Client: The target is an ANTAR domain-containing protein from Streptomyces.

Target sequence: MTTSRDLQPVSDDTVEGLREEIAQLRQAIGSHAVVDQAIGFLTAVYRLPPAAGLEVLREVSQHTDIRLLTVADTVITWALGVPTPQAVDA

Starting minibinder: SDELAEMIEELAKIIKKHPKEAKIAIKVAIRVFIYLMKKKGKKFTKKEKEFLEKAIKNPEDLKAIKEEAEKYPELGKALLEFILANIRSQQ

A model of the two together, with the target as the first chain:
Amino acid sequence: MTTSRDLQPVSDDTVEGLREEIAQLRQAIGSHAVVDQAIGFLTAVYRLPPAAGLEVLREVSQHTDIRLLTVADTVITWALGVPTPQAVDA
Amino acid sequence: SDELAEMIEELAKIIKKHPKEAKIAIKVAIRVFIYLMKKKGKKFTKKEKEFLEKAIKNPEDLKAIKEEAEKYPELGKALLEFILANIRSQQ
Repeated sequence: MTTSRDLQPVSDDTVEGLREEIAQLRQAIGSHAVVDQAIGFLTAVYRLPPAAGLEVLREVSQHTDIRLLTVADTVITWALGVPTPQAVDA
Repeated sequence: SDELAEMIEELAKIIKKHPKEAKIAIKVAIRVFIYLMKKKGKKFTKKEKEFLEKAIKNPEDLKAIKEEAEKYPELGKALLEFILANIRSQQ
């Protein structure tokens, strides 16, 4: 049973719409791509709603006094084993 | 149990090697664990909540976590297995 791929079915039109939104966010913010990737990981792997994924990252950030971006980067690096482009390079 | 002790030792090695990164990853893993258990219908008792909050606050305090997990062996084992499953690949 392969329902995990079907929890959030993604059409080609939906993927293209998401790509356009990501591109706009990259232009306007630059630093939020890592947080979005971490939320996407938590959403896809653990079937969390995006709001729950964000709250997990925020709660960890708030309780550790570690910046949200750093929490997100750790999740991506430790969960996926891949380097994450630094979107927040000042 | 002996199984808890082995899991704690493995976790200690990971924390020693990556102290800052492991701390963050463990806190995230515990928050995800709590969310998933609640989604499956788990109602944590007050004492279980205190254990989980202690583990989130100071995941490096492995002596304290082991002591609490021995009081709640089913929850403690499930939590430690979840944490290790999520961070072993980074060793």

Consultant: Every structure and change in binding here comes from computation, not measurement.

Client: Predict the outcome of A25L, K27R and R31L on complex formation.

Consultant: Complex formation is predicted to be favoured, making this the running best. All three sit on binder helix 2. Ala25 touches only the target's Trp78, whereas Leu25 also reaches Thr74 and Val75. Arg27, like the lysine, rests on target Val60 and Thr64. Leu31 gives up a salt bridge to target Glu59 and a hydrogen bond to His63, but lies against Val56 and Glu59. Added nonpolar contact may outweigh those losses, though no single mutation can take the credit.

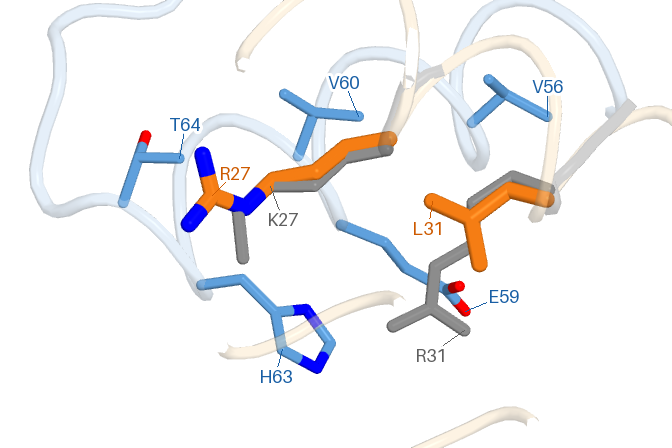
R31L and K27R, with old side chains gray, new ones orange, and target Val56, Glu59, Val60, His63 and Thr64 blue. Dashes in these pictures mark polar contacts in a single prediction; the text goes by what most predictions agree on, which may be fewer bonds.

Client: E21M, L31Y and L36F: good idea or bad idea for binding?

Consultant: Neither, really. Predicted binding holds about steady, and the running best stays. Met21 adds target Thr77 to its contacts with Thr74 and Trp78. Tyr31 gains target Val60 and a hydrogen bond to His63, while Phe36 reaches target Tyr46 as well as Leu48. The contacts don't explain why these additions bring no benefit.

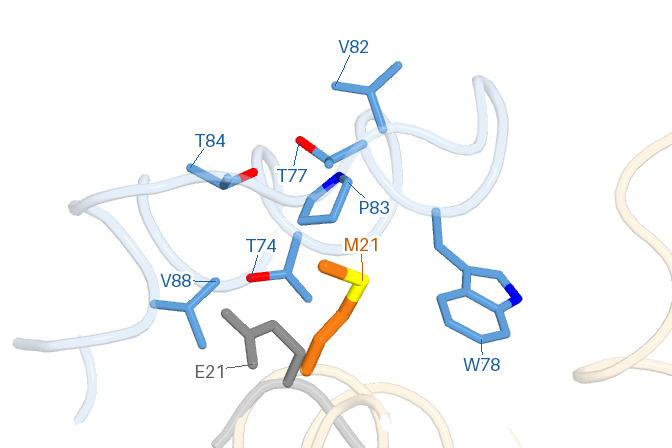
E21M beside target Thr74, Thr77 and Trp78.

Client: Estimate whether I24N, Y35V and N86V improve, impair or maintain binding.

Consultant: They likely impair it greatly, and the model cannot place this candidate reliably. In the running best, Ile24 meets target Ile66, Val71 and Thr74, Tyr35 covers target Leu48, Pro49 and Ala52, and Asn86 on helix 5 hydrogen-bonds to target Tyr46. Making the first polar, shrinking the second and removing the third's amide could weaken three separate patches.

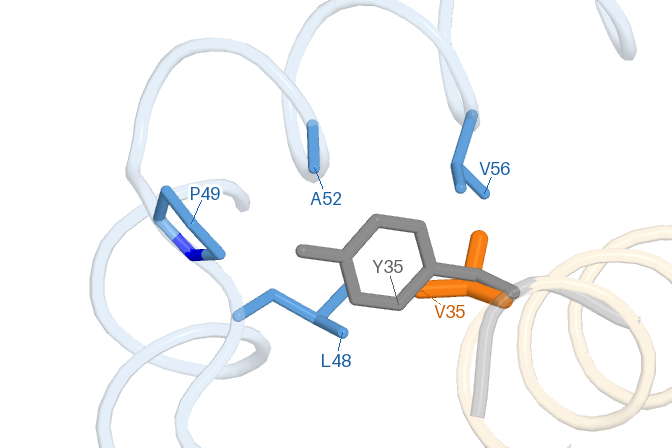
Y35V laid onto the running best's pose, near target Leu48, Pro49 and Ala52.

Client: What does E21L alone do to complex formation?

Consultant: It is predicted to favour it, and Leu21 joins the running best. This helix 2 position touches target Thr74 and Trp78 both before and after. With the partners unchanged, the gain plausibly comes from setting a hydrocarbon side chain, instead of a charged one, beside the tryptophan ring.

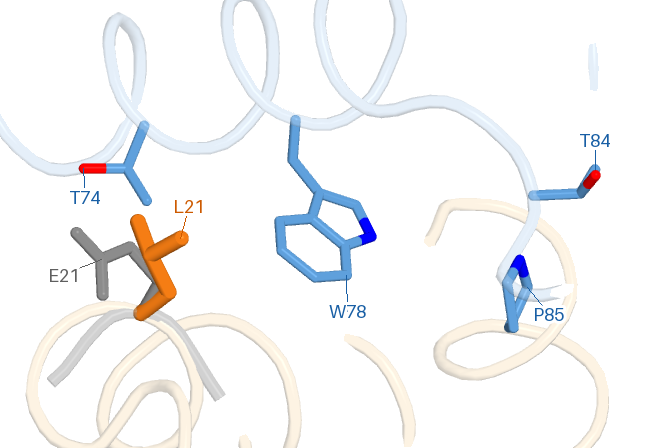
E21L beside target Thr74 and Trp78.

Client: Are I24Y, L31K and Q90R a good idea or a bad one?

Consultant: A bad one; predicted binding drops sharply, with no dependable pose to inspect. Tyrosine may be too bulky where Ile24 fits against target Ile66, Val71 and Thr74. The other mutations put charges where Leu31 meets target Val56 and Glu59 and where Gln90 meets target Trp78. Any of them could contribute.

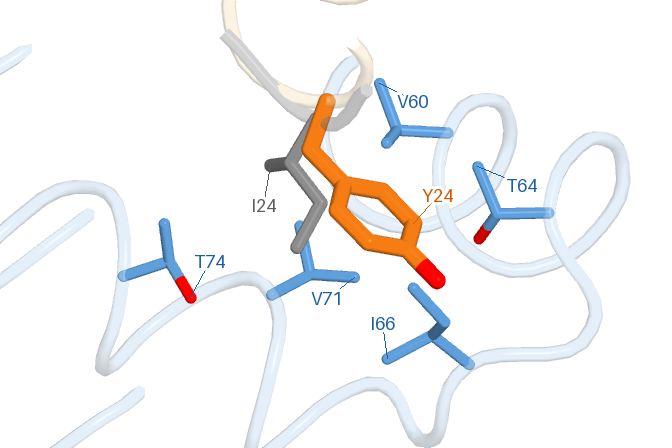
I24Y laid onto the running best's pose, near target Ile66, Val71 and Thr74.

Client: Do L25Y, N86W and R88I improve, impair or maintain binding?

Consultant: They likely impair it severely, leaving the binder's placement uncertain. Large rings replace Leu25, which sits against target Thr74, Val75 and Trp78, and Asn86, the hydrogen-bond partner of target Tyr46. Crowding is a reasonable guess. The binder's Arg88 has no lasting target contact to lose.

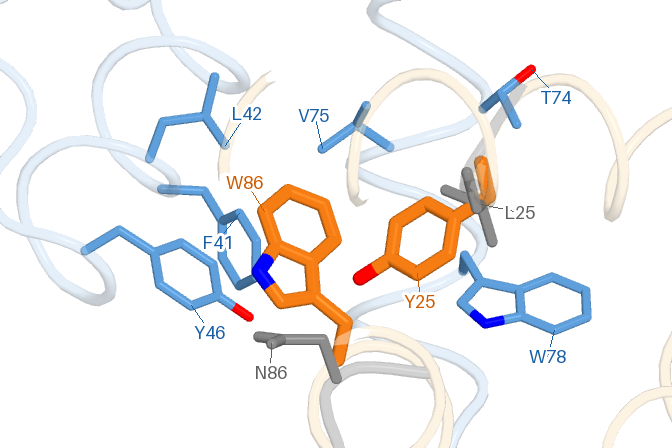
L25Y and N86W with target Tyr46, Thr74, Val75 and Trp78.

Client: Predict how F82Q affects complex formation.

Consultant: Complex formation is predicted to be strongly disfavoured, and no reliable arrangement emerges. Phe82, on binder helix 5, leans against target Tyr46. As the only mutation, this shows that the position matters. Glutamine presumably cannot replace the ring's nonpolar surface, either against the target or in supporting the binder's fold.

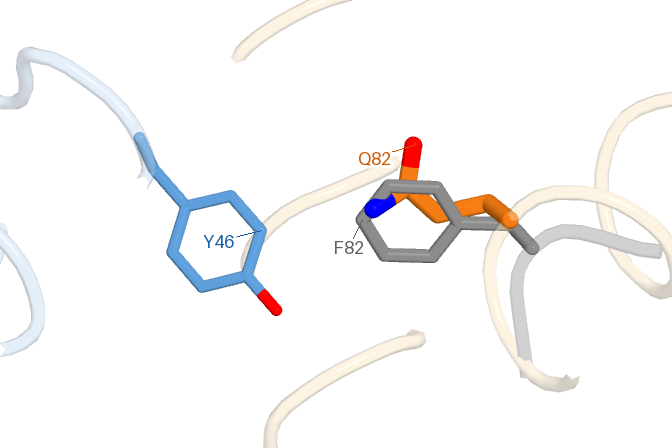
F82Q beside target Tyr46.

Client: L36A, F82Y and Q91H: good or bad for binding?

Consultant: Bad; computed binding falls steeply, and the new contacts cannot be trusted. Beforehand, Leu36 only grazes target Tyr46 and Leu48, and the terminal Gln91 touches target Trp78. Tyr82 keeps a ring but adds a hydroxyl, which might be costly to bury beside target Tyr46, though its effect isn't isolated.

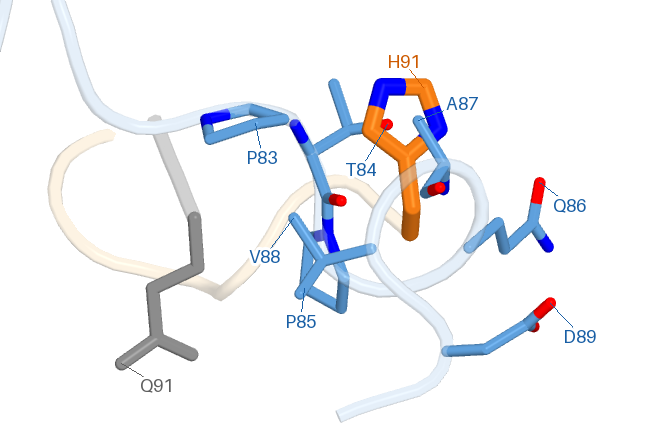
Q91H laid onto the running best's pose, near target Pro83 through Asp89.

Client: Estimate the effect of Q90Y on binding.

Consultant: It likely maintains binding, so the running best keeps Gln90. At this spot near the end of helix 5, glutamine and tyrosine both lie against target Trp78. The ring finds no additional partner, which may be why it offers no clear advantage.

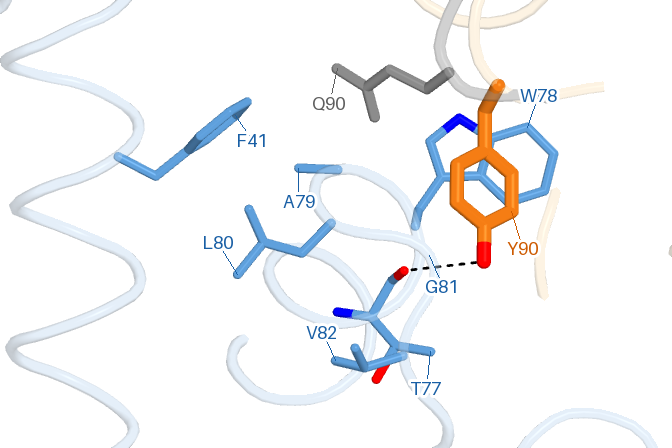
Q90Y near target Phe41, Thr77 and Trp78.

Client: What is the prediction for complex formation with K23E, I24V and R88Q?

Consultant: It is predicted to be heavily disfavoured. Lys23 and Ile24 both touch Ile66 in a target loop, and neither Glu23 nor the shorter Val24 holds that contact, although Val24 keeps target Val71 and Thr74. The binder's Leu25 also loses target Thr74, while position 88 stays out of steady contact. Uncovering target Ile66 is a plausible cause.

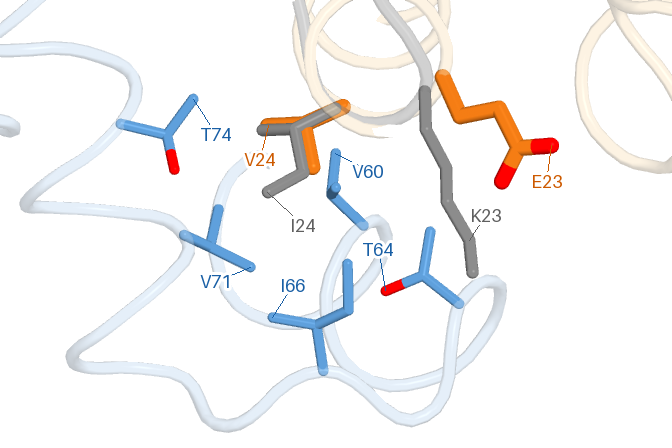
I24V and K23E with target Ile66, Val71 and Thr74.

Client: Good idea or bad idea: L31V, I87L and Q90Y?

Consultant: Bad idea; binding is expected to drop a long way, and the pose is unresolved. Q90Y is about neutral alone, so suspicion falls on the other two or the combination. Valine is shorter and less suited to a helix than Leu31, which meets target Val56 and Glu59. Ile87 only brushes target Trp78 in the running best.

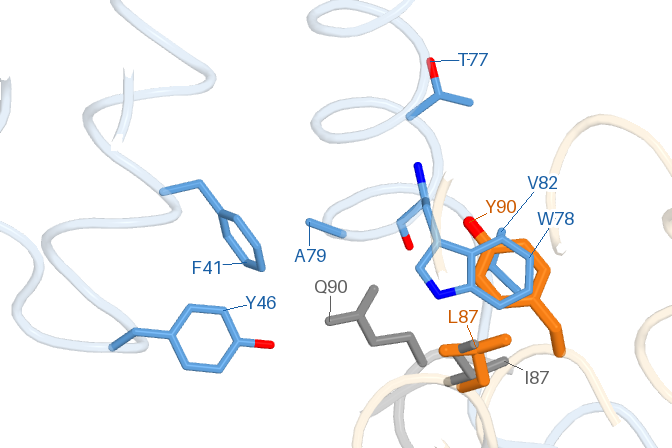
Q90Y and I87L laid onto the running best's pose, near target Phe41, Tyr46 and Trp78.

Client: Would L31Y, V32I and I87L improve, impair or maintain binding?

Consultant: They likely impair it. Tyr31 again adds target Val60 and a hydrogen bond to His63. Ile32 keeps the valine's contacts with target Tyr46 and Val56, and Leu87 still scarcely reaches target Trp78. The binder's Val28 even gains target Val60 and Val75, so the contacts don't account for the decline.

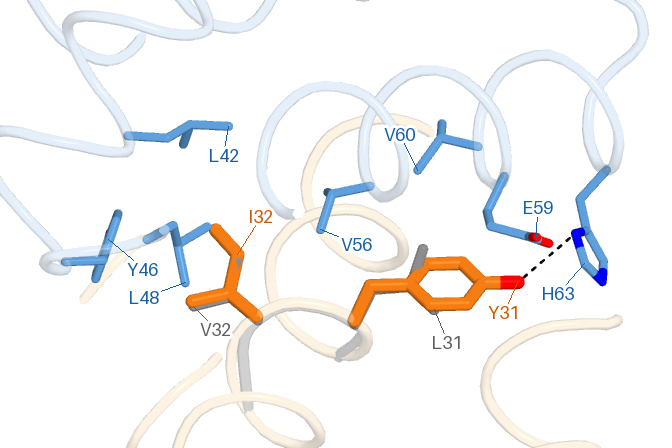
L31Y and V32I with target Tyr46, Val56, Glu59, Val60 and His63.

Client: Predict the outcome of R27L, E53D and I56V on complex formation.

Consultant: It is predicted to be disfavoured. Leu27 keeps target Val60 but trades Thr64 for His63. On binder helix 3, Asp53 loses the glutamate's faint contact with target His63, while the valine at binder position 56 still touches that histidine. All three side chains get shorter, so lost reach may be the cost.

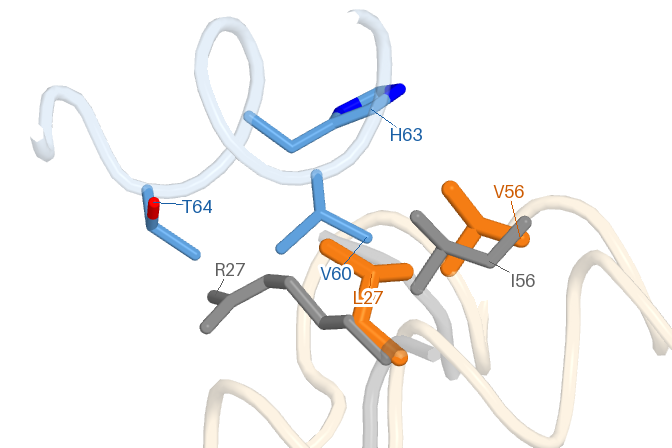
R27L and I56V with target Val60, His63 and Thr64.

Client: Is Q91M a good or bad idea for binding?

Consultant: Neither; modelled binding stays about level, and the mutation isn't kept. Gln91 rests on target Trp78, whereas methionine only skims it. That suggests this contact from the binder's last residue contributes little.

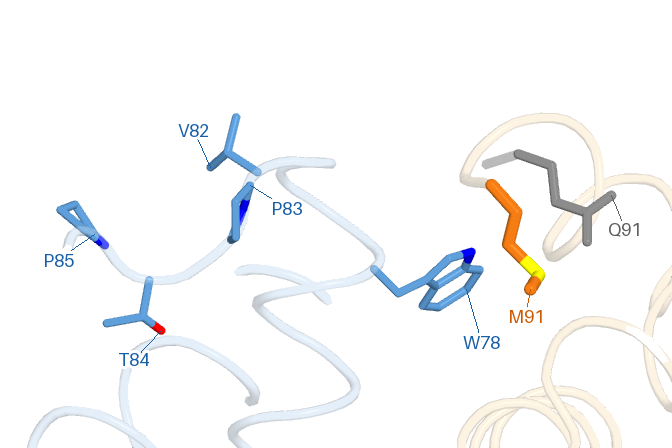
Q91M near target Trp78, Val82 and Pro83.

Client: Estimate whether L21E, A29H and Q90M improve, impair or maintain binding.

Consultant: They likely improve it, and all three pass into the running best. Ala29 on helix 2 has no stable target contact, but His29 lies against target Tyr46 and hydrogen-bonds to it, as suits a polar ring beside a phenol. Met90 offers target Trp78 a less polar neighbour than glutamine. Glu21 keeps target Thr74 but loses Trp78. Since leucine beats glutamate there as a lone mutation, the other two probably outweigh a cost, in unknown shares.

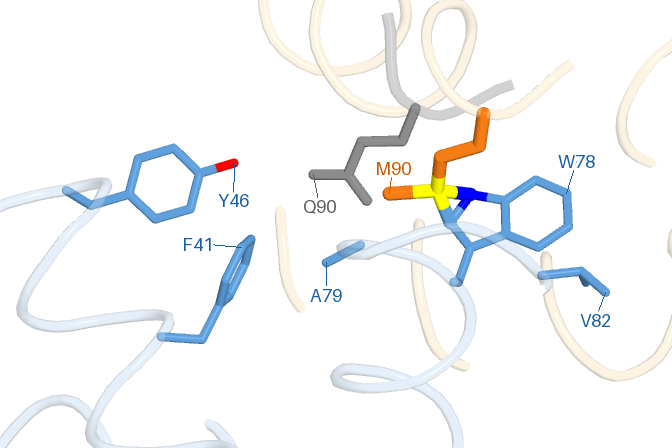
Q90M near target Phe41, Tyr46 and Trp78.

Client: How does complex formation fare with L25W, N86V and I87L?

Consultant: It is predicted to be disfavoured. Trp25 keeps target Val75 and Trp78 and reaches Phe41, but loses Thr74. Val86 cannot make the asparagine's hydrogen bond to target Tyr46 and hardly meets its ring. Leu87 stays on target Trp78. The losses at positions 25 and 86 are plausible causes.

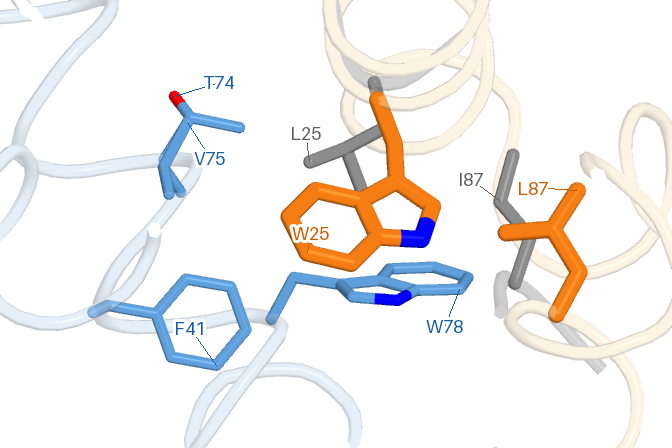
L25W and I87L with target Phe41, Thr74, Val75 and Trp78.

Client: I24T, L31H and M90F: good idea or bad?

Consultant: Bad; predicted affinity falls markedly. Thr24 holds target Val71 and Thr74 but loses Val60 and Ile66. His31 still meets target Val56 and Glu59, and Phe90 still meets target Trp78. As in the Val24 candidate, a smaller side chain seems to leave nonpolar target surface uncovered, although the polarity of His31 may also matter.

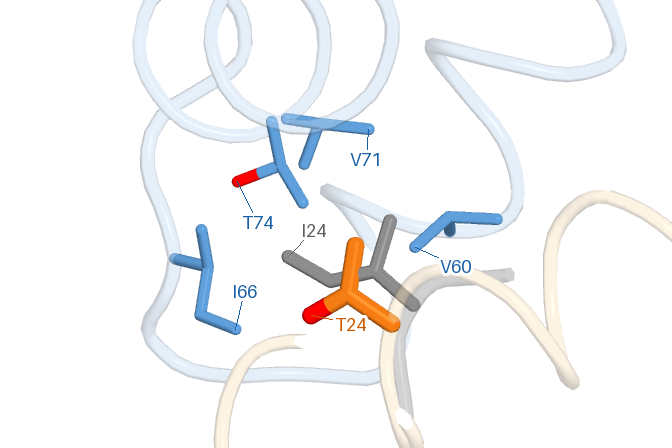
I24T with target Val60, Ile66, Val71 and Thr74.

Client: What is your estimate for binding with L25A, R27L and L31H?

Consultant: They likely impair it by a wide margin. Ala25 loses the leucine's hold on target Thr74, Val75 and Trp78, and Leu27 keeps target Val60 but loses Thr64. His31 gains a hydrogen bond to target Glu59, which apparently cannot make up for so much lost packing.

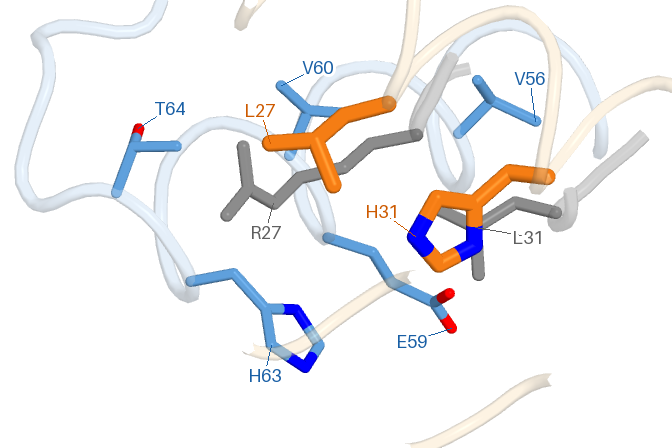
L31H and R27L with target Val56, Glu59, Val60 and Thr64.

Client: Predict the outcome of L25H, L31V and K39E on complex formation.

Consultant: It is predicted to be strongly disfavoured. His25 retains the leucine's partners and adds a hydrogen bond to the backbone of target Thr74, while Val31 stays against target Val56 and Glu59. Glu39, however, loses the lysine's hydrogen bond to the backbone of target Arg47. The binder's Val28 and Val32 also lose target Val56 and Leu48, respectively. Helix 2 may be seated less well, and burying a polar His25 could add to the cost.

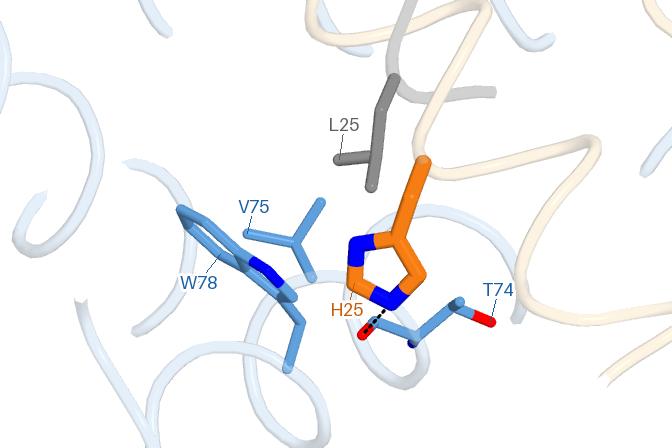
L25H with target Thr74, Val75 and Trp78.

Client: Which candidate is best overall?

Consultant: The one formed by L21E, A29H and Q90M, which is predicted to bind far better than the start. With position 21 back at glutamate, its net mutations are A25L, K27R, A29H, R31L and Q90M.

Its sequence: SDELAEMIEELAKIIKKHPKEAKILIRVHILVFIYLMKKKGKKFTKKEKEFLEKAIKNPEDLKAIKEEAEKYPELGKALLEFILANIRSMQ

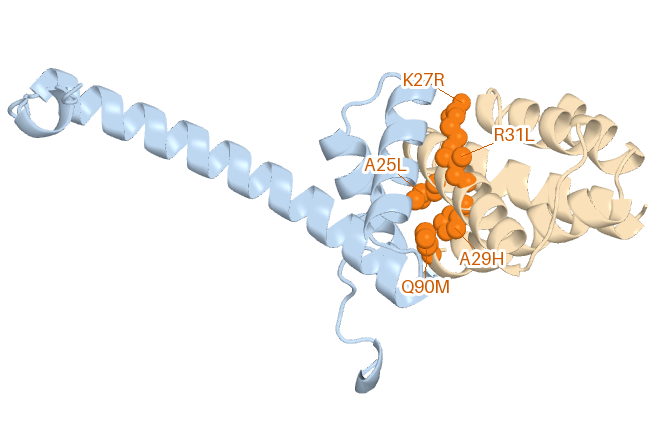
The whole final complex, with the target pale blue, the binder pale orange and side chains that differ from the start as orange spheres.

Client: What does this target want from a binder?

Consultant: The predictions favour medium-sized nonpolar side chains along helix 2: Ile24 against target Val60, Ile66, Val71 and Thr74; Leu25 against target Thr74, Val75 and Trp78; and Val28, Leu31 and Val32 around target Val56. At the edges, Arg27 reaches target Thr64, Tyr35 covers target Leu48 and Pro49, and Lys39 bonds to the backbone of target Arg47.

They also favour surrounding two target rings. Tyr46 takes packing from the binder's Phe82 and hydrogen bonds from its His29 and Asn86. Trp78 takes the binder's Leu25, Ile87 and Met90, and leucine at position 21 helps as a lone mutation. Binder positions 90 and 91 tolerate some variation.

The predictions argue against replacing Phe82 and, less directly because those mutations come in groups, against shrinking Ile24 or making position 24 or 25 polar or bulky. An added hydrogen bond is no guarantee: several candidates gain one and are still expected to bind more weakly.